Designing an antibody against dTDP-4-dehydrorhamnose 3,5-epimerase

The target was dTDP-4-dehydrorhamnose 3,5-epimerase from Actinomycetes, an enzyme of rhamnose biosynthesis. The site was a surface made mostly of beta strands and neighbouring loops, and the binder was an antibody Fv. All structures and binding outcomes described here were computed, not measured.

Target sequence: MPFPAHGSSPTQHADARGVFFEWFTDREFTGLAGHRFDLRQANCSVSGAGVLRGLHFAQLPPGQAKYVTCVSGSVFDVVVDIRVGSPTYGRWDAVLLDARDRRSVYLAAGLAHGFVALQDDSTVMYLCSAEYDPQREHTISATDPAIGIDWPDDHPLVVSERDRDAPTLAEVRAAGLLPAWDQT

Starting antibody, numbered sequentially along each chain: VH: QVQLVQSGGGVVQPRRSLRLSCAASGFTFSDYDMHWVRQAPGKGLEWVAVIYSGGYTTYYADSVKGRFTVSRDNSKNTLYLQMNSLRAEDTSVYYCARGASGKFLFSLYESYLDTWGQGTLVTVSS VL: QPVLTQPPSASGSPGQRVTISCSGSSSKIAKRAINWYQQLPGTAPKLLIYSNNKRPSGVPDRFSGSKSGTSASLAISGLQSEDEAVYYCAAAEITSTEYIVFGGGTKLTVL

A model of the two together, with the target as the first chain:
């Protein structure tokens, strides 16, 4: 089974005024994911070059799916499979999101998410399938060697205290917080 | 069947220009990143350029940056390489190649070229 | 710039097993997935192995790839005369630029 994560690229319409594109539509998302996106919250972050955010996930049920795009600048966007029992447990994958091709990535619930900004003023917008719940949202160390994410090193990494002090994947698993992989 | 058919090569003098074309068939061209790779006579492979599936994001090898422009026309299923200010060291067989799909999850970590064109010789000779 | 190092040549007799090495010059390249390409005389390269050890459809299972640390290997068992070719390893850069680094190539001669 592949990761439950998908990429997409919008059609862009340019003229003398600039560019227009639909970065999310219900029809195209449903065709990609096989279900509607249950939008509950939309977030935006603006980050300087080298800022690393993550890895973040929300406990299931209900978890939190995300639909992520970069509207200015560029980011190295990472997805980690944290579902216990998954054939791909502990594996990561990455996509470069920028404001040129304007790709998006969908992450189903049960994955951890993070990114590093590659330019100043890198602006990430993302749709969430659940509102923020501080009791259910958790952080995993982005530098956990067992995950082994190869973060770009063009800039010194800047990490929040919470993200810097985060437990490893194994520690979060031992605490019983990780989602279970279930064949459905 | 997936195919990439190239055209546009030839012999040119230094500082002149040449445009290469690569026609795609048998797959949804607009779903895939596309690359150019070159091989000087008797030498190894050298990556030249990539253009993302949407046609806006591009990257170039330092040896060609500022002189070469990769582009694509998704309505014609065609990839292009505009080569300006040509130098003798640009003499090579140029290959187009299909890269990652922008529609499926992919990784910069695992970028690989699964289908190649037949190659087009460009000779830059004074 | 990252460098992938391959022996310039290798040889074997029909039916034998040959291993071609590929080593990275830095610890960062060691974390990359390694791909292998076969270039038969007078033809375009062809993807042979991707993601260190996976074979595309149509590639016989006598071709196998492996990776340990900074070193990757392509193994060819049951060597055949049509395997005479140049073999390239390759890895991608993960930074803000997307490019591919190729090794220098290994010319395989079937004796």
């Amino acid at each position: 089974m592949p990761f439950p994560a998908h990429g997409s690229s919008p059609t862009q319409h340019a003229d003398a005024r600039g560019v227009f594109f639909e970065w999310f539509t219900d029809r195209e998302f449903t065709g990609l994911a096989g279900h509607r996106f249950d939008l509950r919250q939309a977030n935006c972050s603006v980050s300087g070059a080298g800022v690393l955010r993550g890895l973040h996930f929300a406990q299931l049920p209900p978890g939190q799916a995300k639909y992520v795009t970069c509207v200015s600048g560029s980011v190295f966007d990472v997805v980690v499979d944290i579902r216990v029992g998954s054939p791909t447990y502990g594996r990561w994958d990455a996509v470069l999101l920028d404001a040129r091709d304007r790709r998006s990535v969908y992450l189903a619930a049960g994955l951890a998410h993070g990114f590093v900004a590659l330019q100043d003023d890198s602006t990430v917008m993302y749709l969430c399938s659940a509102e923020y719940d501080p009791q259910r949202e958790h952080t995993i160390s982005a530098t956990d060697p067992a995950i082994g994410i190869d973060w770009p090193d063009d800039h010194p990494l800047v990490v929040s205290e919470r993200d810097r002090d985060a437990p490893t994947l194994a520690e979060v698993r031992a605490a019983g917080l990780l989602p279970a992989w279930d064949q459905t | 069947q997936v195919q990439l058919v190239q055209s546009g090569g030839g012999v040119v003098q230094p500082r002149r220009s040449l445009r290469l074309s690569c026609a795609a068939s048998g797959f949804t061209f607009s779903d895939y990143d596309m690359h150019w790779v070159r091989q000087a006579p008797g030498k190894g492979l050298e990556w030249v350029a990539v253009i993302y599936s949407g046609g806006y994001t591009t990257y170039y090898a330092d040896s060609v940056k500022g002189r070469f422009t990769v582009s694509r026309d998704n309505s014609k299923n065609t990839l292009y390489l505009q080569m300006n200010s040509l130098r003798a060291e640009d003499t090579s067989v140029y290959y187009c190649a299909r890269g990652a799909s922008g529609k499926f999850l992919f990784s910069l970590y695992e970028s690989y070229l699964d289908t190649w064109g037949q190659g087009t010789l460009v000779t830059v000779s004074s | 710039q990252p460098v992938l190092t391959q022996p310039p040549s290798a040889s074997g007799s029909p039916g034998q097993r040959v291993t071609i090495s590929c080593s990275g010059s830095s610890s960062k390249i060691a974390k990359r997935a390694i791909n292998w390409y076969q270039q038969l005389p007078g033809t375009a390269p062809k993807l042979l192995i991707y993601s260190n050890n996976k074979r595309p459809s149509g590639v016989p299972d006598r071709f196998s790839g492996s990776k340990s640390g900074t070193s990757a290997s392509l193994a060819i068992s049951g060597l055949q005369s049509e395997d005479e070719a140049v073999y390239y390893c390759a890895a991608a850069e993960i930074t803000s630029t997307e490019y591919i680094v190729f090794g220098g190539g290994t010319k395989l001669t079937v004796l």

In the starting model, the first two heavy-chain loops met the target around D101 and R103, the third reached toward target D93, and the light chain lay near target D150. Each trial mutated the best design so far, called the reference, and was compared with it.

Trial 1 made heavy-chain Y52L, replacing a tyrosine that rested against target D101 and R103. The mutation was predicted to be very harmful. Leucine only grazed those residues and target L96, suggesting that it was too small to fill the ring's place.

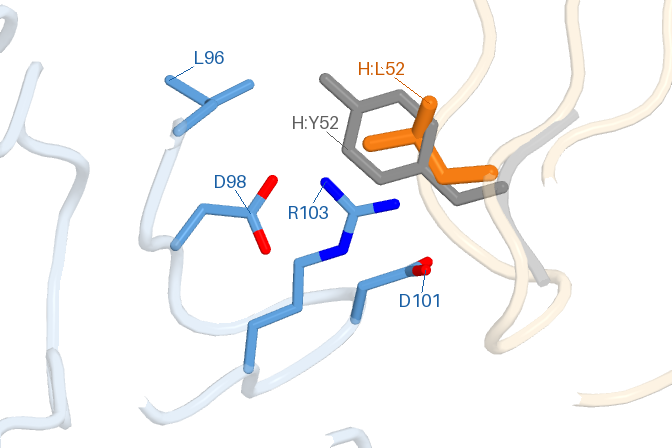
Heavy-chain Y52L, with the old side chain gray, the new one orange, and target L96, D98, D101 and R103 blue. Throughout, dashed lines are the polar contacts of just the one model drawn; some don't hold up in repeat predictions, and the text doesn't count them.

Trial 2 replaced the same tyrosine through heavy-chain Y52W. This was predicted to be helpful, and it became the reference. Tryptophan kept the contacts with target D101 and R103 and added L96. Its broader ring probably covered this patch better than either tyrosine or leucine.

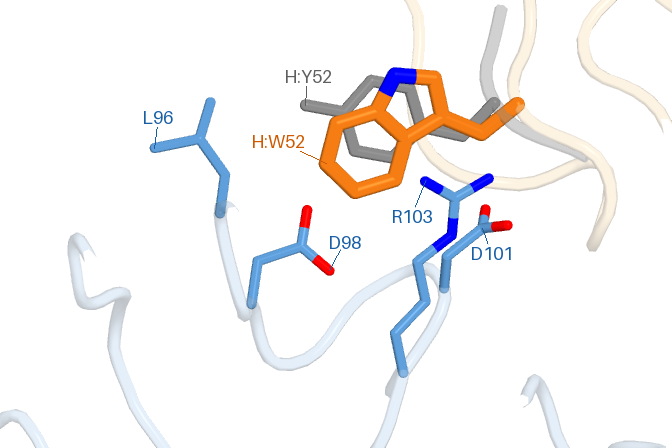
Heavy-chain Y52W beside target L96, D98, D101 and R103.

In trial 3, heavy-chain S107D changed a serine whose backbone hydrogen-bonded to target D93. The change was predicted to be harmful. Aspartate hardly reached D93 and the bond disappeared, plausibly because the two negative charges repelled each other.

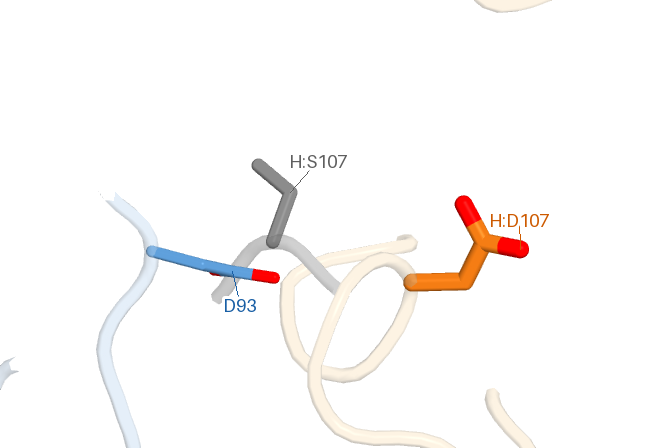
Heavy-chain S107D near target D93, with the old binder overlaid on the new pose.

Trial 4 tested heavy-chain S107F at that same serine beside target D93. Phenylalanine was also predicted to be harmful. It lay against D93 without the backbone hydrogen bond, and in this setting the packing apparently did not repay the loss.

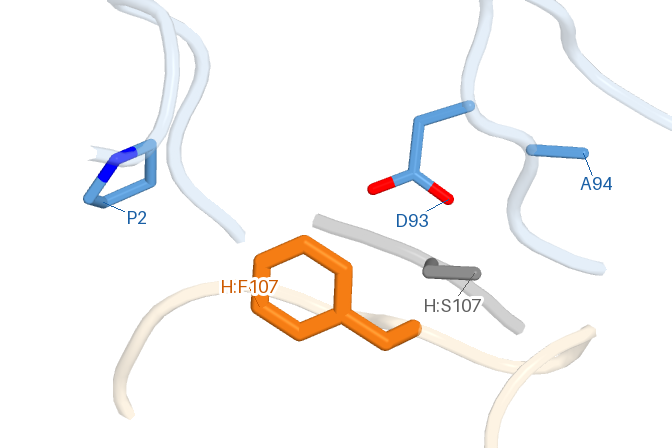
Heavy-chain S107F with target P2, D93 and A94.

Trial 5, heavy-chain L108R, replaced a leucine that touched target L96 and bonded through its backbone to target D93. It was predicted to be strongly harmful. Arginine lost both interactions and merely brushed target A94. A long, charged side chain was probably a poor partner for the nonpolar L96.

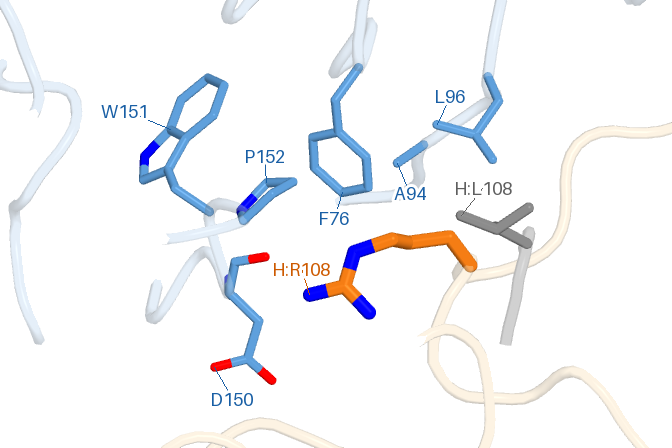
Heavy-chain L108R among target F76, A94, L96 and D150.

Trial 6 introduced heavy-chain K103F, where lysine had made only glancing contact with target G7. Predicted to be helpful, it joined W52 in the reference. The antibody shifted, setting the new ring against target F3, R91 and D93, and heavy-chain F104 against target F3, A5 and H6. The gain probably came from better packing across the loop.

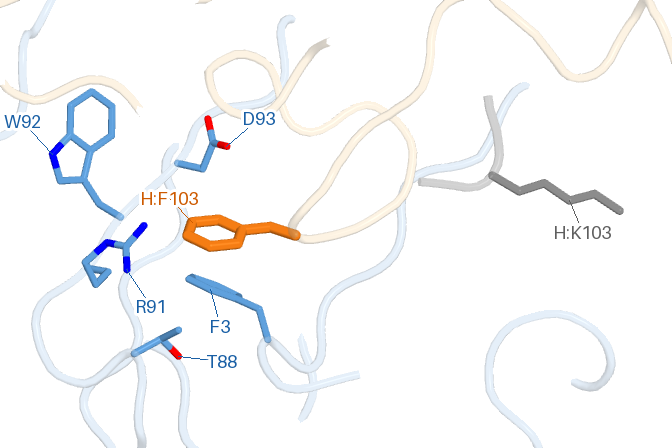
Heavy-chain K103F near target F3, R91 and D93, with the old binder overlaid on the new pose.

Trial 7 applied heavy-chain S107F to this reference, in which the serine touched and hydrogen-bonded to target D93. Here it was predicted to be very harmful. In a shifted pose, the ring met target M1, F3, T88 and R91, and its backbone bonded to D93. Heavy-chain F103 lost target F3 and R91, so the two rings may have competed for one surface.

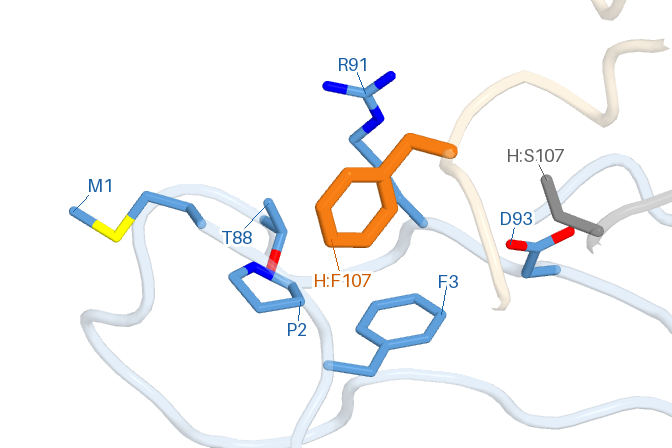
Heavy-chain S107F near target M1, F3, T88 and R91, with the old binder overlaid on the new pose.

Trial 8 combined heavy-chain F106L + heavy-chain S107F + light-chain K31R. F106 had contacted target G7, S8, S9 and R103, and S107 had bonded to target D93. K31 had formed a salt bridge with target D150 and a hydrogen bond to the backbone of target G148. The set was predicted to be very harmful. The antibody moved, placing L106 along target A5 and H6, F107 against target V79 and W92, and R31 beside target R91. Repulsion between those arginines may have contributed, as may contacts lost between heavy-chain T57 and target D101.

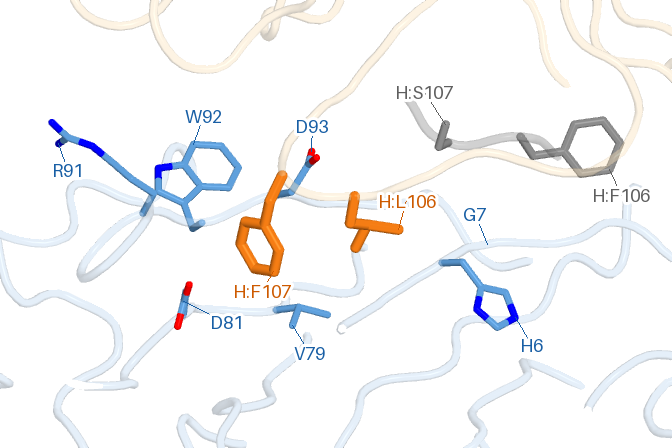
Heavy-chain F106L + S107F near target H6, V79, W92 and D93, with the old binder overlaid on the new pose.

Trial 9 made heavy-chain D33K + heavy-chain F103D + light-chain K28G. D33 had formed a salt bridge with target R103, F103 had covered target F3, R91 and D93, and K28 had touched target D150. Together they were predicted to be severely harmful, and no reliable pose emerged. Like charges facing target R103 and D93 were a plausible cause, although the mutations' effects could not be separated.

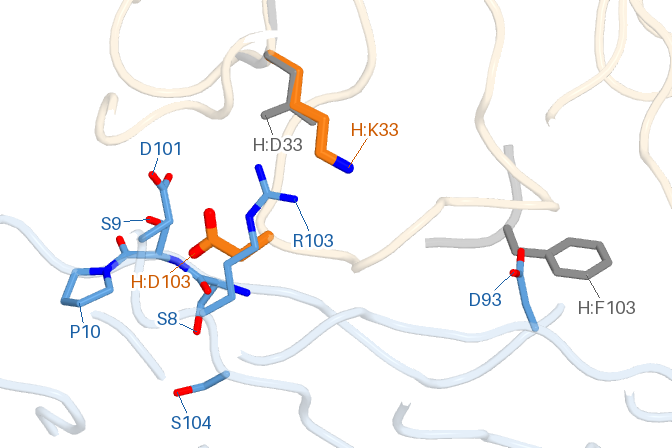
Heavy-chain D33K + F103D overlaid on the earlier pose, near target D93, D101 and R103.

Trial 10 isolated heavy-chain F106L, removing the ring that lay against target G7, S8, S9 and R103. Alone, it was predicted to be very harmful. The pose changed, leucine scarcely reached target D93 and A94, and heavy-chain F103 and F104 both lost target F3. The ring seemed to help seat its neighbours.

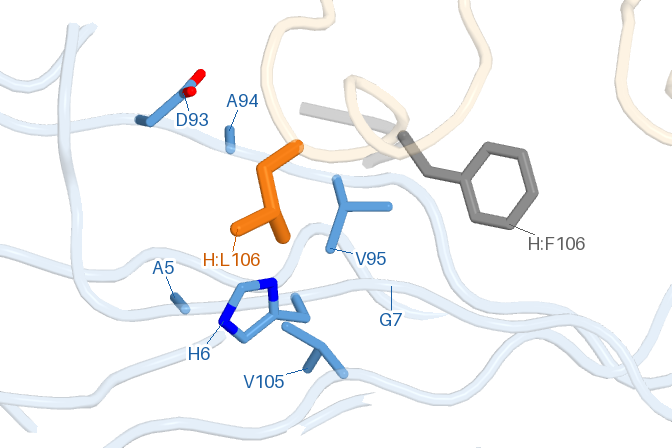
Heavy-chain F106L with target A5, H6, G7, D93 and A94.

Trial 11 combined heavy-chain S107F + light-chain K31R + light-chain E93F. S107 had bonded to target D93 and K31 to target G148 and D150, while E93 had no consistent target contact. The combination was predicted to be helpful, and all three mutations entered the reference. In a new pose, F107 lay against target V79, D81, R91, W92 and D93, with a backbone bond to D93. R31 touched target W92 and paired with D150, and heavy-chain G102 gained backbone bonds to target S9. Since S107F alone had fared badly, the benefit probably depended on context. Light-chain F93 still had no steady contact, so the contacts left its role unexplained.

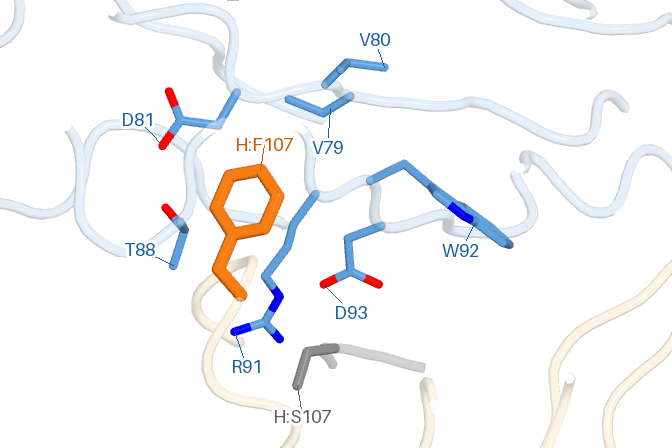
Heavy-chain S107F near target V79, D81, R91, W92 and D93, with the old binder overlaid on the new pose.

In trial 12, heavy-chain T57N altered a threonine that hydrogen-bonded to target D98 and D101. This was predicted to be very harmful. Asparagine kept the D98 bond and still touched D101 but no longer bonded to it, and heavy-chain S53 and G54 also lost hydrogen bonds. Threonine's compact, branched shape may have kept the loop aligned.

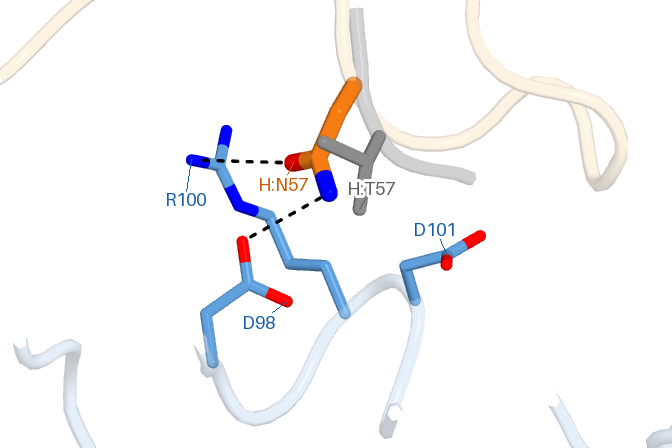
Heavy-chain T57N with target D98, R100 and D101.

Trial 13 made heavy-chain S53G + F103I + F106Y. S53 had bonded to target R103, and F103 had touched target H6 and L32. F106 had paired its backbone with target A5 and nestled among target residues including V79, V95 and V105. The trio was predicted to be harmful. All three replacements made only faint contact, and backbone bonds to target G7 and S9 vanished. Tyrosine's hydroxyl may have suited the valines poorly, but either smaller replacement could also have been responsible.

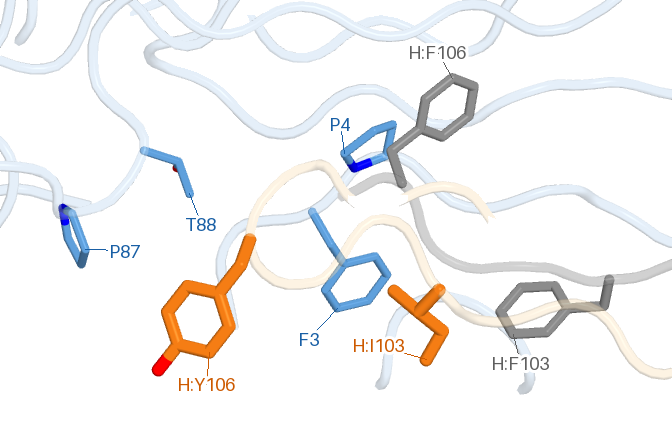
Heavy-chain F103I + F106Y near target F3, P4, P87 and T88, with the old binder overlaid on the new pose.

Trial 14, heavy-chain G54D, replaced a glycine whose backbone bonded to target D101. It was predicted to be severely harmful, and the antibody could not be placed with confidence. Aspartate probably brought crowding and negative charge too near target D98 and D101.

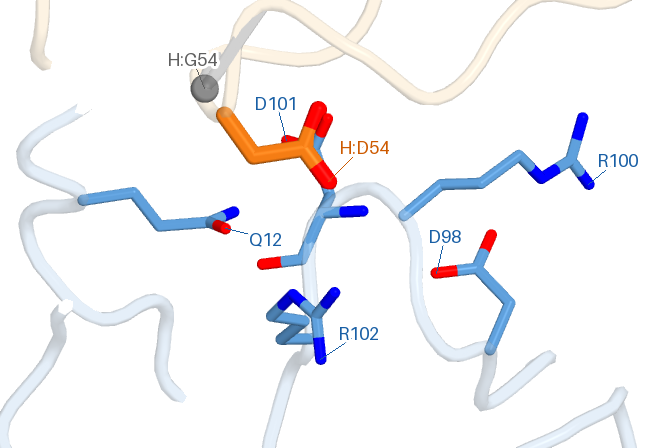
Heavy-chain G54D overlaid on the earlier pose, near target D98, R100 and D101.

Trial 15 tested light-chain R31S, where arginine had touched target W92 and paired with target D150. The mutation was predicted to be harmful. Serine retained the W92 contact but lost the salt bridge, suggesting that the positive charge mattered.

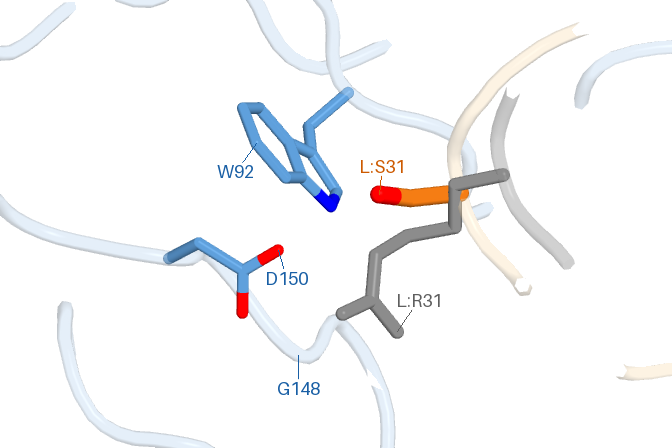
Light-chain R31S with target W92, G148 and D150.

In trial 16, heavy-chain G55S changed a glycine that only skimmed target D101. Serine was predicted to be very harmful and gave no dependable pose. So faint a contact did not explain this; the loop may have needed a backbone shape that glycine adopts most easily.

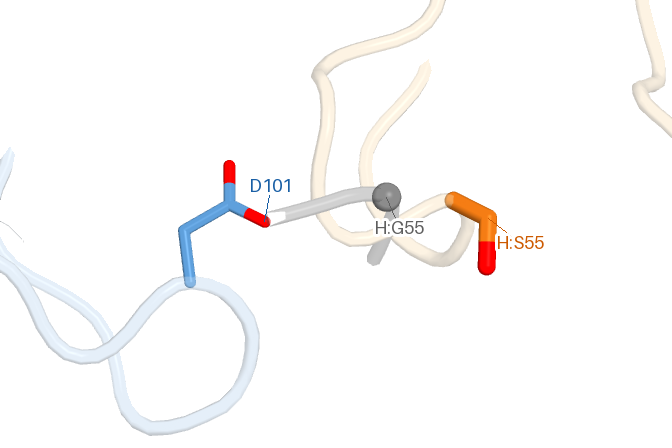
Heavy-chain G55S overlaid on the earlier pose, beside target D101.

Trial 17 made heavy-chain Y59N at a tyrosine resting on target L96. This was predicted to be strongly harmful, leaving the pose uncertain. The small, polar asparagine probably could not replace the ring's nonpolar packing.

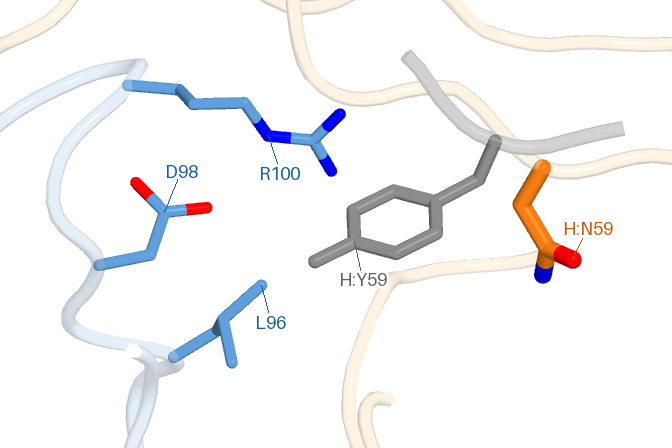
Heavy-chain Y59N with target L96, D98 and R100.

The best design was the reference from trial 11, carrying heavy-chain Y52W + K103F + S107F and light-chain K31R + E93F. It was predicted to be far better than the start, with a confidently modelled interface.

Final antibody: VH: QVQLVQSGGGVVQPRRSLRLSCAASGFTFSDYDMHWVRQAPGKGLEWVAVIWSGGYTTYYADSVKGRFTVSRDNSKNTLYLQMNSLRAEDTSVYYCARGASGFFLFFLYESYLDTWGQGTLVTVSS VL: QPVLTQPPSASGSPGQRVTISCSGSSSKIARRAINWYQQLPGTAPKLLIYSNNKRPSGVPDRFSGSKSGTSASLAISGLQSEDEAVYYCAAAFITSTEYIVFGGGTKLTVL

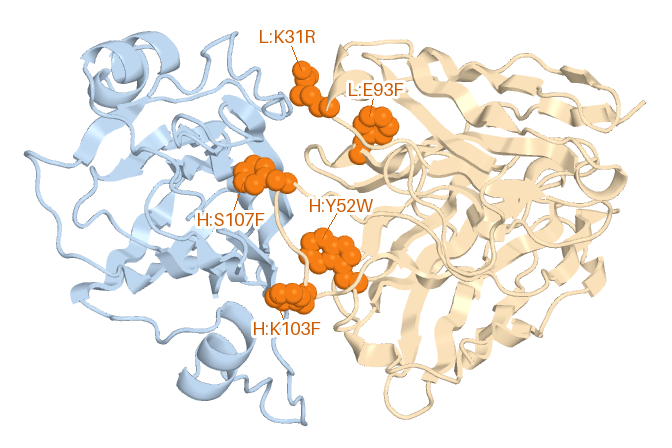
The final complex, with the target pale blue, the antibody pale orange, and side chains changed from the start as orange spheres.

Overall, the predictions favored a precise polar fit around target D98, D101 and R103. This came from an acidic heavy-chain D33, small hydroxyl-bearing residues at heavy-chain S53 and T57, and glycines at heavy-chain 54 and 55. The aromatic heavy-chain W52, Y56 and Y59 packed around them, with W52 and Y59 covering target L96.

They also favored phenylalanines in the third heavy-chain loop, whose backbone paired with target A5, G7 and S9. F103 met target H6 and L32, F106 sat among the target's valines, and F107 reached target W92, though it was favored only alongside both light-chain mutations. A positive residue at light-chain 31 suited target D150. The predictions argued against shrinking the contacting aromatics, replacing those two glycines, putting charge on nonpolar contacts, or bringing like charges together.